The surface covered by this nanobody lay mainly along the strands of a DUF4926 domain-containing protein from Tevenvirinae. One stretch of the target offered Y24, I26 and K27, leading on to I29 and Y32. Another set the acidic E39 and D41 near R47, S48 and the nonpolar V49 and M51.

Target sequence: MKAKYKELQTVQLKSSGIPGTICYVIKPIAKYGVLAAYEIDWVDGNRSVHMEQELSPITMLREIV

Starting nanobody: EVQLVESGGGLVQPGGSLRLSCAASGRTFSIKYMAWYRQAPGKGRELVAGITSRGITLYADSVKGRFTISRDNAKNTLYLQMNSLRPEDTAVYYCAALPSSSSDTGYYYPDGSYYWGQGTLVTVSS

Predicted structure:
């Protein structure tokens, strides 16, 4: 299994919509079913690590405007 | 080439505490992420807690508020403080390390990018 996102890619947190930039990819472990996680620098200056399923591509914010 | 050695496992009563250690040696300057995983008998290996080189932490929901991951950069040692232990925390606990992306290491890592320790057994039983 592959990581869905890569370093320097812009993503958003599904729960809040806040955008951020991936600064490190914590690689998945296929044999244990462990998905990728990501260290993210958010636009508000915060940093956190999130699992892949918590994130979406930034383009989802523009689907209705 | 990173070697990881876990210690601190043992038998403890429910509600007790243990502190696990993982000593890292070798090319430790390339490590960007370290974590604790656990595997209970008959179950898969699951994430417990992780910490990046910048100190950003991640916890499984089942351990939030009870376990604390930390890293001593001077000693190249990863810690897991486990408080309020429960029988369901019984497992072999493994230290794992993930170096910089493959381009930073300059050498191929077979079967993925992670280094693993041998495991340390934690048994929570009355």
């Amino acid at each position: 299994m592959k990581a869905k996102y890569k370093e320097l890619q812009t993503v958003q947190l599904k729960s809040s919509g806040i955008p951020g930039t991936i600064c490190y990819v914590i690689k998945p472990i296929a044999k244990y079913g462990v998905l990728a996680a990501y260290e993210i620098d958010w636009v508000d200056g915060n940093r956190s690590v999130h699992m892949e399923q918590e994130l979406s591509p930034i383009t989802m914010l523009r689907e209705i405007v | 080439e990173v070697q990881l050695v876990e210690s601190g496992g043992g038998l403890v009563q429910p509600g007790g505490s243990l502190r696990l250690s993982c000593a890292a040696s070798g090319r430790t300057f390339s490590i960007k992420y370290m974590a604790w995983y656990r595997q209970a008998p008959g179950k898969g290996r699951e994430l417990v807690a992780g910490i990046t080189s910048r100190g950003i932490t991640l916890y499984a929901d089942s351990v939030k508020g009870r376990f604390t991951i930390s890293r001593d950069n001077a000693k190249n040692t990863l810690y897991l403080q486990m408080n309020s232990l429960r029988p369901e925390d019984t497992a072999v606990y493994y230290c794992a390390a993930l170096p910089s992306s493959s381009s930073d290491t300059g050498y191929y890592y077979p079967d993925g990018s992670y280094y693993w320790g041998q495991g340390t057994l934690v048994t929570v039983s009355s």

Structures and outcomes alike were computed, and none was measured by experiment. Numbering is sequential along each chain, without an antibody scheme, and residues below belong to the binder unless assigned to the target. Each mutant was compared with its parent, the best design up to that point.

The I56E/S113E mutant reduced predicted binding relative to the parent. I56 in CDR2 had rested against target E39, R47, S48 and V49, while S113 in CDR3 hydrogen-bonded to target K27. A carboxylate beside target E39 may have been repelled, but the mutant could not be placed reliably, and the parent was kept.

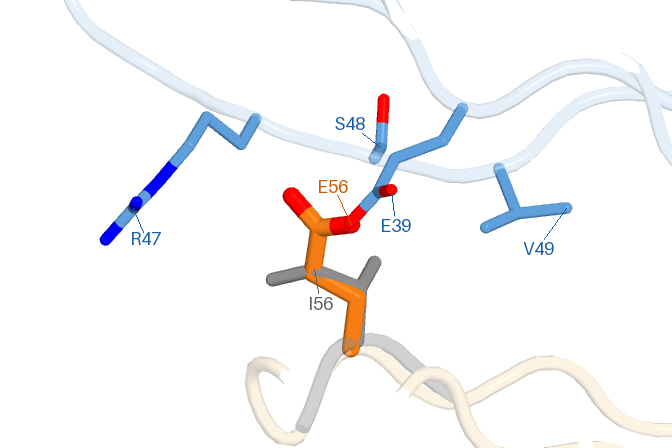
I56E laid onto the parent's pose, with the old side chain gray, the new one orange, and target E39, R47, S48 and V49 blue. In every panel, a dashed line is a polar contact in that particular model; the text follows the consensus of the predictions, so the two can differ.

For R54Y/Y114W, predicted affinity was diminished. R54 in CDR2 had formed salt bridges with target E39 and D41, which a neutral tyrosine cannot do. Y114 in CDR3 had hydrogen-bonded to the backbone of target K27 and lain against target I29. With no dependable pose, neither replacement could be singled out.

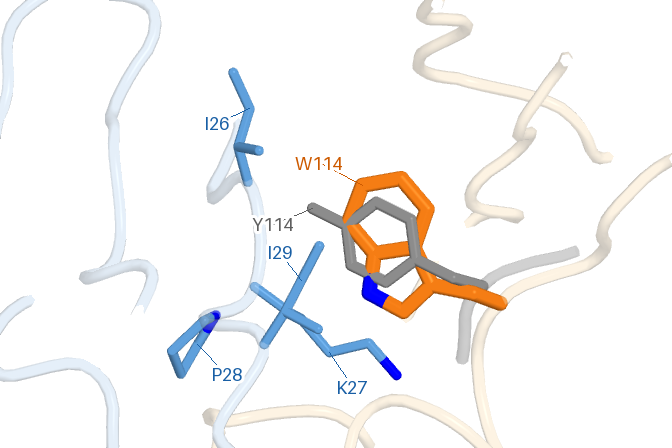
Y114W beside target I26, K27, P28 and I29.

After L98S/P99D/Y114R, the binder was predicted to hold the target more loosely. L98 had contacted target Y24, I26 and K27, and the P99 backbone had hydrogen-bonded to target Y24. Making three CDR3 positions more polar probably sacrificed packing, though the new arrangement was uncertain.

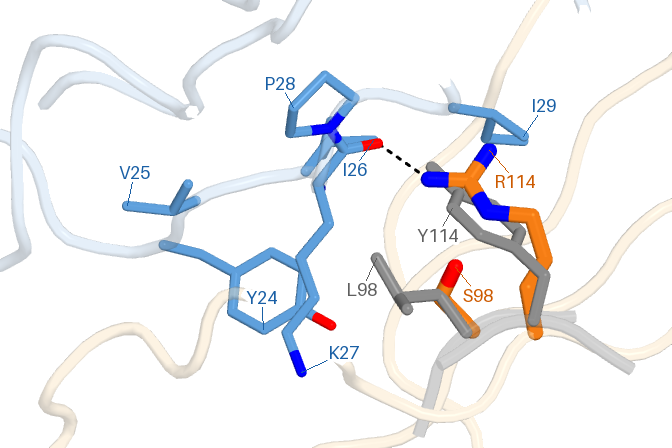
Y114R and L98S along target residues Y24 to I29.

L58F/L98E was a predicted gain for binding and became the parent. F58 in CDR2 kept the leucine's contact with target V49. E98 formed a salt bridge with target K27 and hydrogen bonds to that residue's backbone and to target Y24, so an acid appeared well suited to this site. Elsewhere, R54 gained contact with target C23 and P99 lost its hydrogen bond. Neither replacement was tested alone.

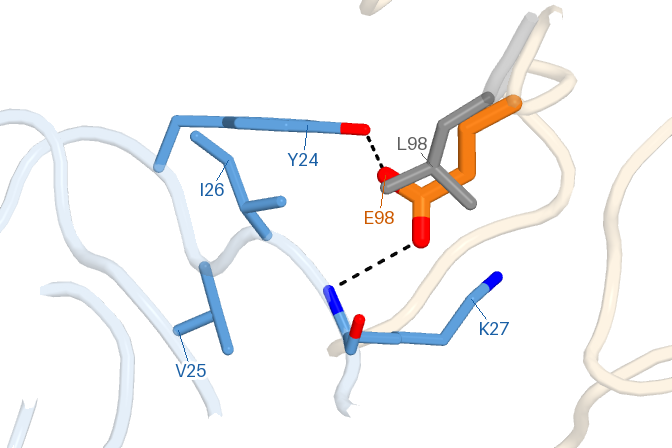
L98E beside target Y24, V25, I26 and K27.

The T52N/R54N/E98W mutant sharply reduced predicted binding relative to this new parent. T52 in CDR2 had hydrogen-bonded to target E39, while R54 and E98 had supplied salt bridges on separate patches. No reliable pose emerged, but removing both charges was a plausible cause.

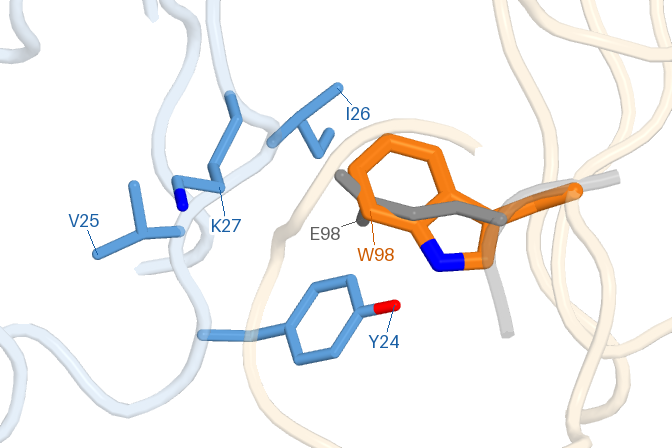
E98W beside target Y24, V25, I26 and K27.

With K32M/F58Y, modelled affinity fell. K32 in CDR1 had leaned on target Y24, whereas methionine found no lasting contact. Y58 touched target M51 as well as V49, but R54 lost its salt bridge to target E39. The losses may have outweighed the added packing.

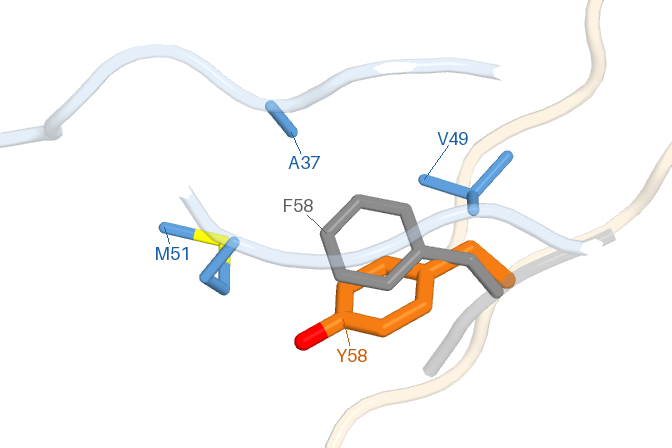
F58Y beside target A37, V49 and M51.

After I56A/P99L, the expected hold on the target was looser than the parent's. The shorter A56 still met target E39, R47 and S48 but no longer reached V49, a possible cost. L99, like the proline, only grazed target Y24, and R54 gained packing against target E39.

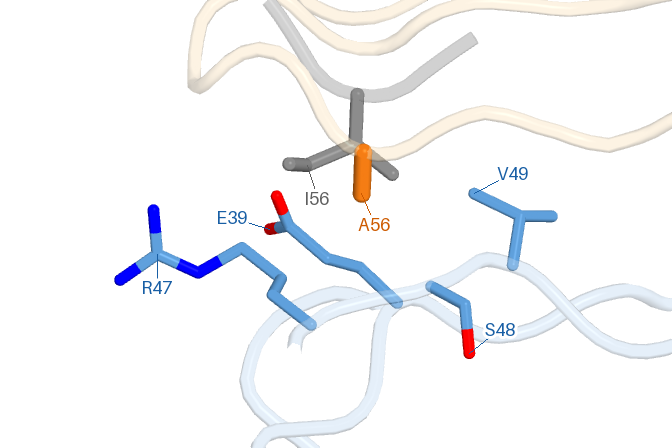
I56A beside target E39, R47, S48 and V49.

R54Y/Y114I was a large loss for predicted binding and left the pose unresolved. Tyrosine removed the positive charge facing target E39 and D41, while isoleucine offered no side-chain donor to the backbone of target K27. Both patches probably suffered.

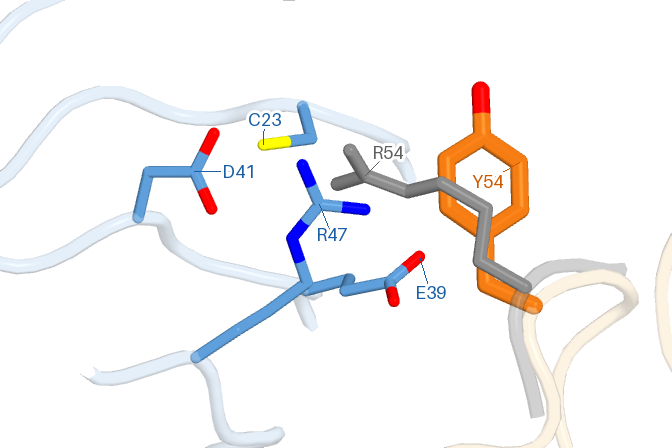
R54Y beside target C23, E39, D41 and R47.

The K32V/E98I/Y108D mutant greatly reduced computed binding. K32 had touched target Y24, and both E98 and Y108 in CDR3 had touched target K27. Isoleucine could not reproduce the glutamate's polar bonds, although without a trustworthy pose its share of the loss was unknown.

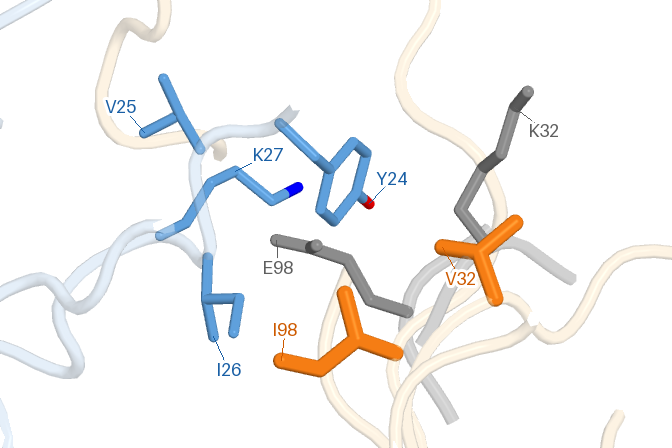
E98I and K32V beside target Y24, V25, I26 and K27.

For Y33F/I56G, predicted affinity declined. Y33 in CDR1 had contacted target Y24 and I26, and phenylalanine kept only the latter. Glycine traded all the packing at position 56 for a backbone hydrogen bond to target E39, which in turn lost its salt bridge with R54. The new bond seemed insufficient compensation.

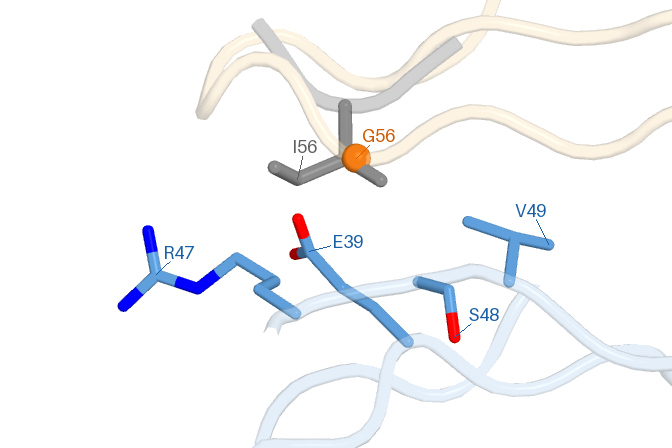
I56G beside target E39, R47, S48 and V49.

After Y33F/I56V/E98S, the modelled grip was weaker than the parent's. Here F33 and V56 retained their predecessors' partners, and Y108 reached target K2. S98 still hydrogen-bonded to target Y24 but lost every interaction with target K27, suggesting that a small polar residue could not substitute for glutamate's reach and charge.

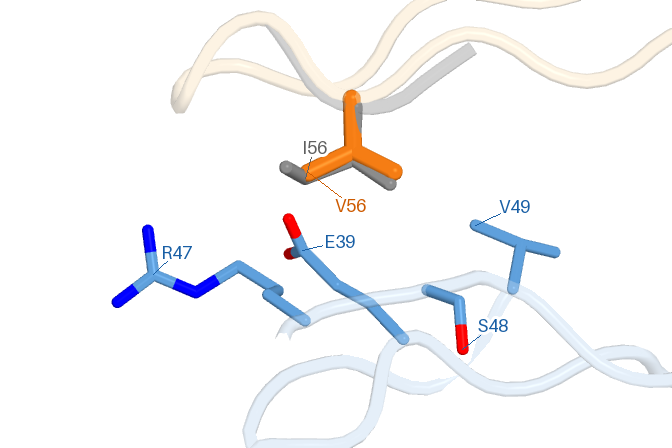
I56V beside target E39, R47, S48 and V49.

Y33V/T52Y/S103Y was a heavy loss for predicted binding, with no credible placement. Valine removed the ring lying against target Y24 and I26, and tyrosine may have been too bulky where T52 met target E39. S103 in CDR3 had made no steady contact.

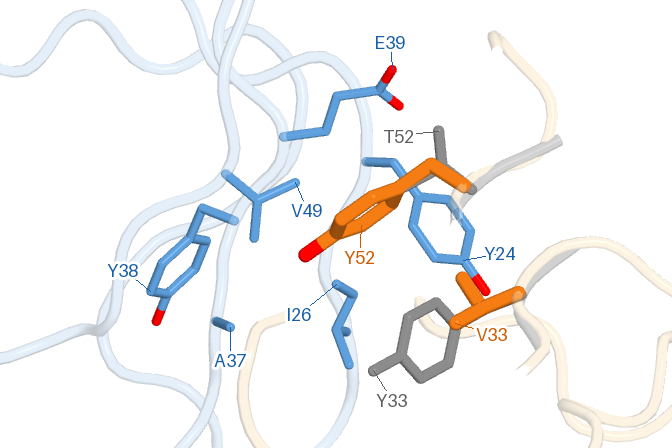
T52Y and Y33V laid onto the parent's pose, near target Y24, I26, E39 and V49.

The T52R/Y114F mutant severely reduced predicted binding. Arginine might have seemed a match for target E39, but it is much longer than threonine. Phenylalanine lacked the hydroxyl that presumably bonded Y114 to the backbone of target K27. The uncertain pose left either explanation open.

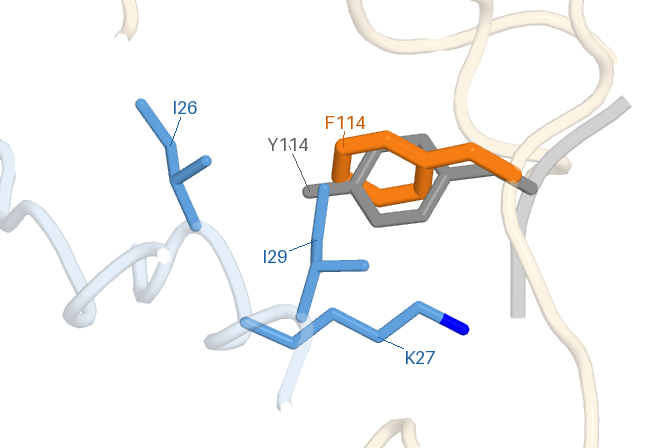
Y114F beside target I26, K27 and I29.

With Y33S/T52I/G112A, computed affinity dropped far below the parent's, and no pose was convincing. Serine gave up the aromatic surface facing target Y24 and I26, while isoleucine had no hydroxyl for target E39. G112 in CDR3 had lacked a stable contact, though alanine could have altered the loop's shape.

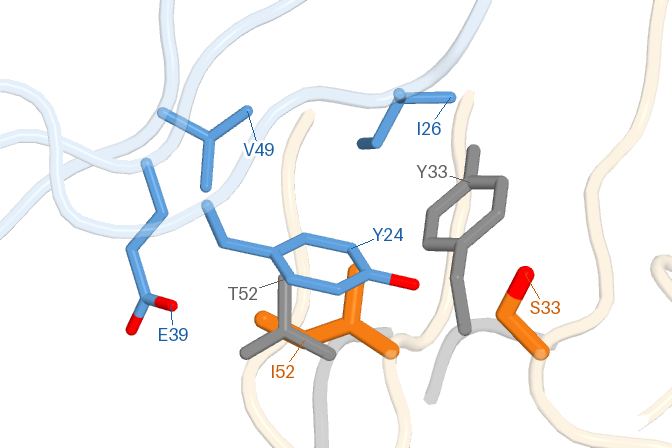
T52I and Y33S beside target Y24, I26, E39 and V49.

After Y33F/R54N/I56H, the binder was expected to hold on far more loosely. Besides the hydroxyl at position 33, it lost the charge paired with target E39 and D41, and a polar ring replaced the isoleucine next to target V49. CDR2 may have lost its fit, but the new contacts could not be established.

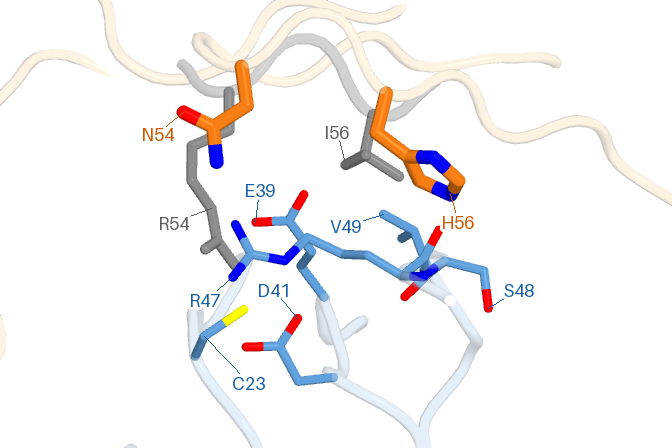
I56H and R54N near target E39, D41, R47 and V49.

Y33F/I56A/T57M was a gain for predicted binding, and all three replacements were carried forward. T57 in CDR2 had made no steady contact, whereas M57 formed a backbone-to-backbone hydrogen bond with target V49. F33 lost contact with target Y24, and A56 with target V49. Both had appeared in weaker mutants, so the combination may have helped CDR2 settle against the target strand.

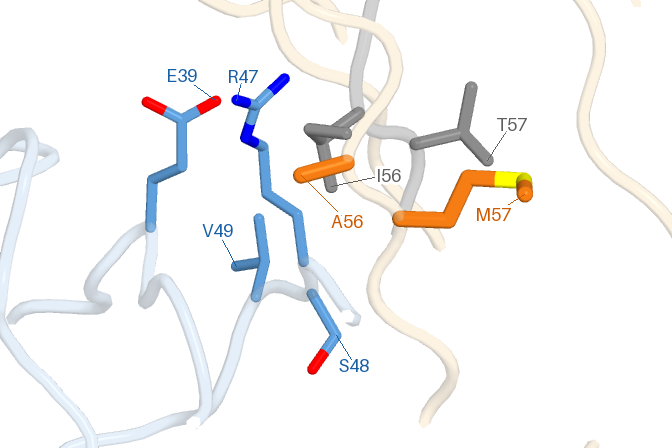
I56A and T57M beside target E39, R47, S48 and V49.

The F33Q/R54M/Y108T mutant strongly reduced predicted binding relative to that parent and had no reliable pose. F33 had lain against target I26, and R54 against target E39 and R47, while Y108 no longer made steady contact. Losing a packing ring and a positive charge near the target's acids was a likely cause.

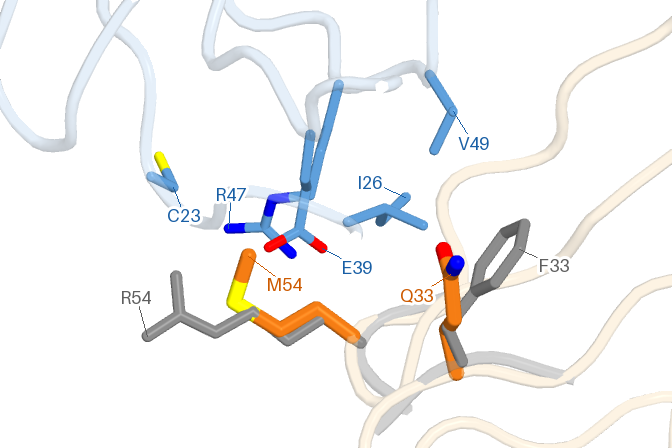
R54M and F33Q laid onto the parent's pose, near target I26, E39, R47 and V49.

For M57T/E98L, predicted affinity was greatly diminished. Both replacements restored starting residues. T57 kept the backbone bond to target V49, which therefore did not require methionine. L98 touched only target I26, abandoning the bonds to target Y24 and K27, and so seemed the likelier source of the loss.

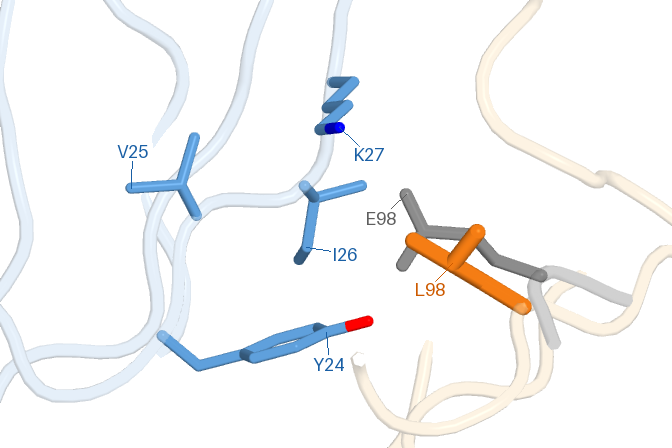
E98L beside target Y24, V25, I26 and K27.

After P99L/G106D, the binder was predicted to hold the target more tightly, and both CDR3 replacements were kept. Position 99 only brushed target Y24 and K27 before and after, and position 106 made no steady contact in either form. The contacts did not explain the improvement.

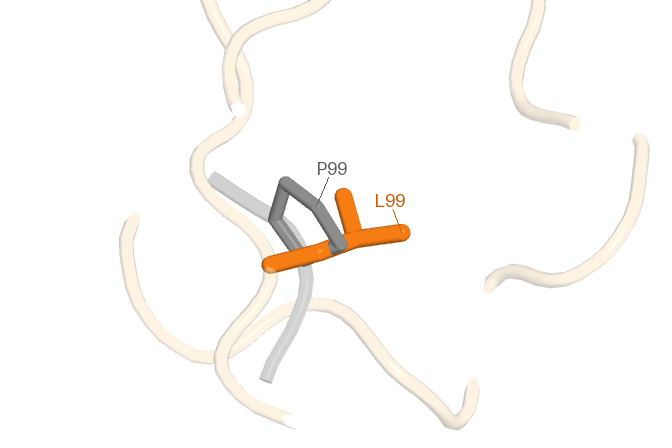
P99L, with no target residue close enough to be drawn.

The best design overall thus carried Y33F/I56A/T57M/L58F/L98E/P99L/G106D. Its predicted binding was far better than that of the starting nanobody, with moderate confidence in the modelled interface.

Final nanobody: EVQLVESGGGLVQPGGSLRLSCAASGRTFSIKFMAWYRQAPGKGRELVAGITSRGAMFYADSVKGRFTISRDNAKNTLYLQMNSLRPEDTAVYYCAAELSSSSDTDYYYPDGSYYWGQGTLVTVSS

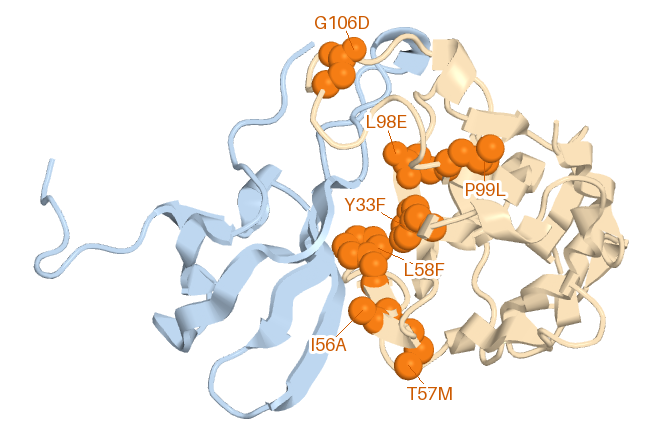
The final complex, with the target pale blue, the binder pale orange, and side chains that differ from the start as orange spheres.

The predictions favored two complementary charges: glutamate at 98, facing target K27 and Y24, and arginine at 54, facing target E39 and D41. They also favored keeping the small hydroxyl-bearing T52 beside target E39, and Y114 against the backbone of target K27. Because replacements always came in groups, these preferences remained inferences.

Around these polar contacts, the favored design placed an aromatic ring at 33 on target I26 and another at 58 on target V49 and M51. Alanine at 56 was favored in company with F33 and M57, with the backbone at 57 bonded to target V49. Framework residues Y37, R45 and W116 covered the region of target I29 and Y32 but were never varied. The changes to avoid, by these predictions, were neutralizing 54 or 98, enlarging 52, removing the ring at 33, replacing Y114, and putting glutamate, histidine or glycine at 56.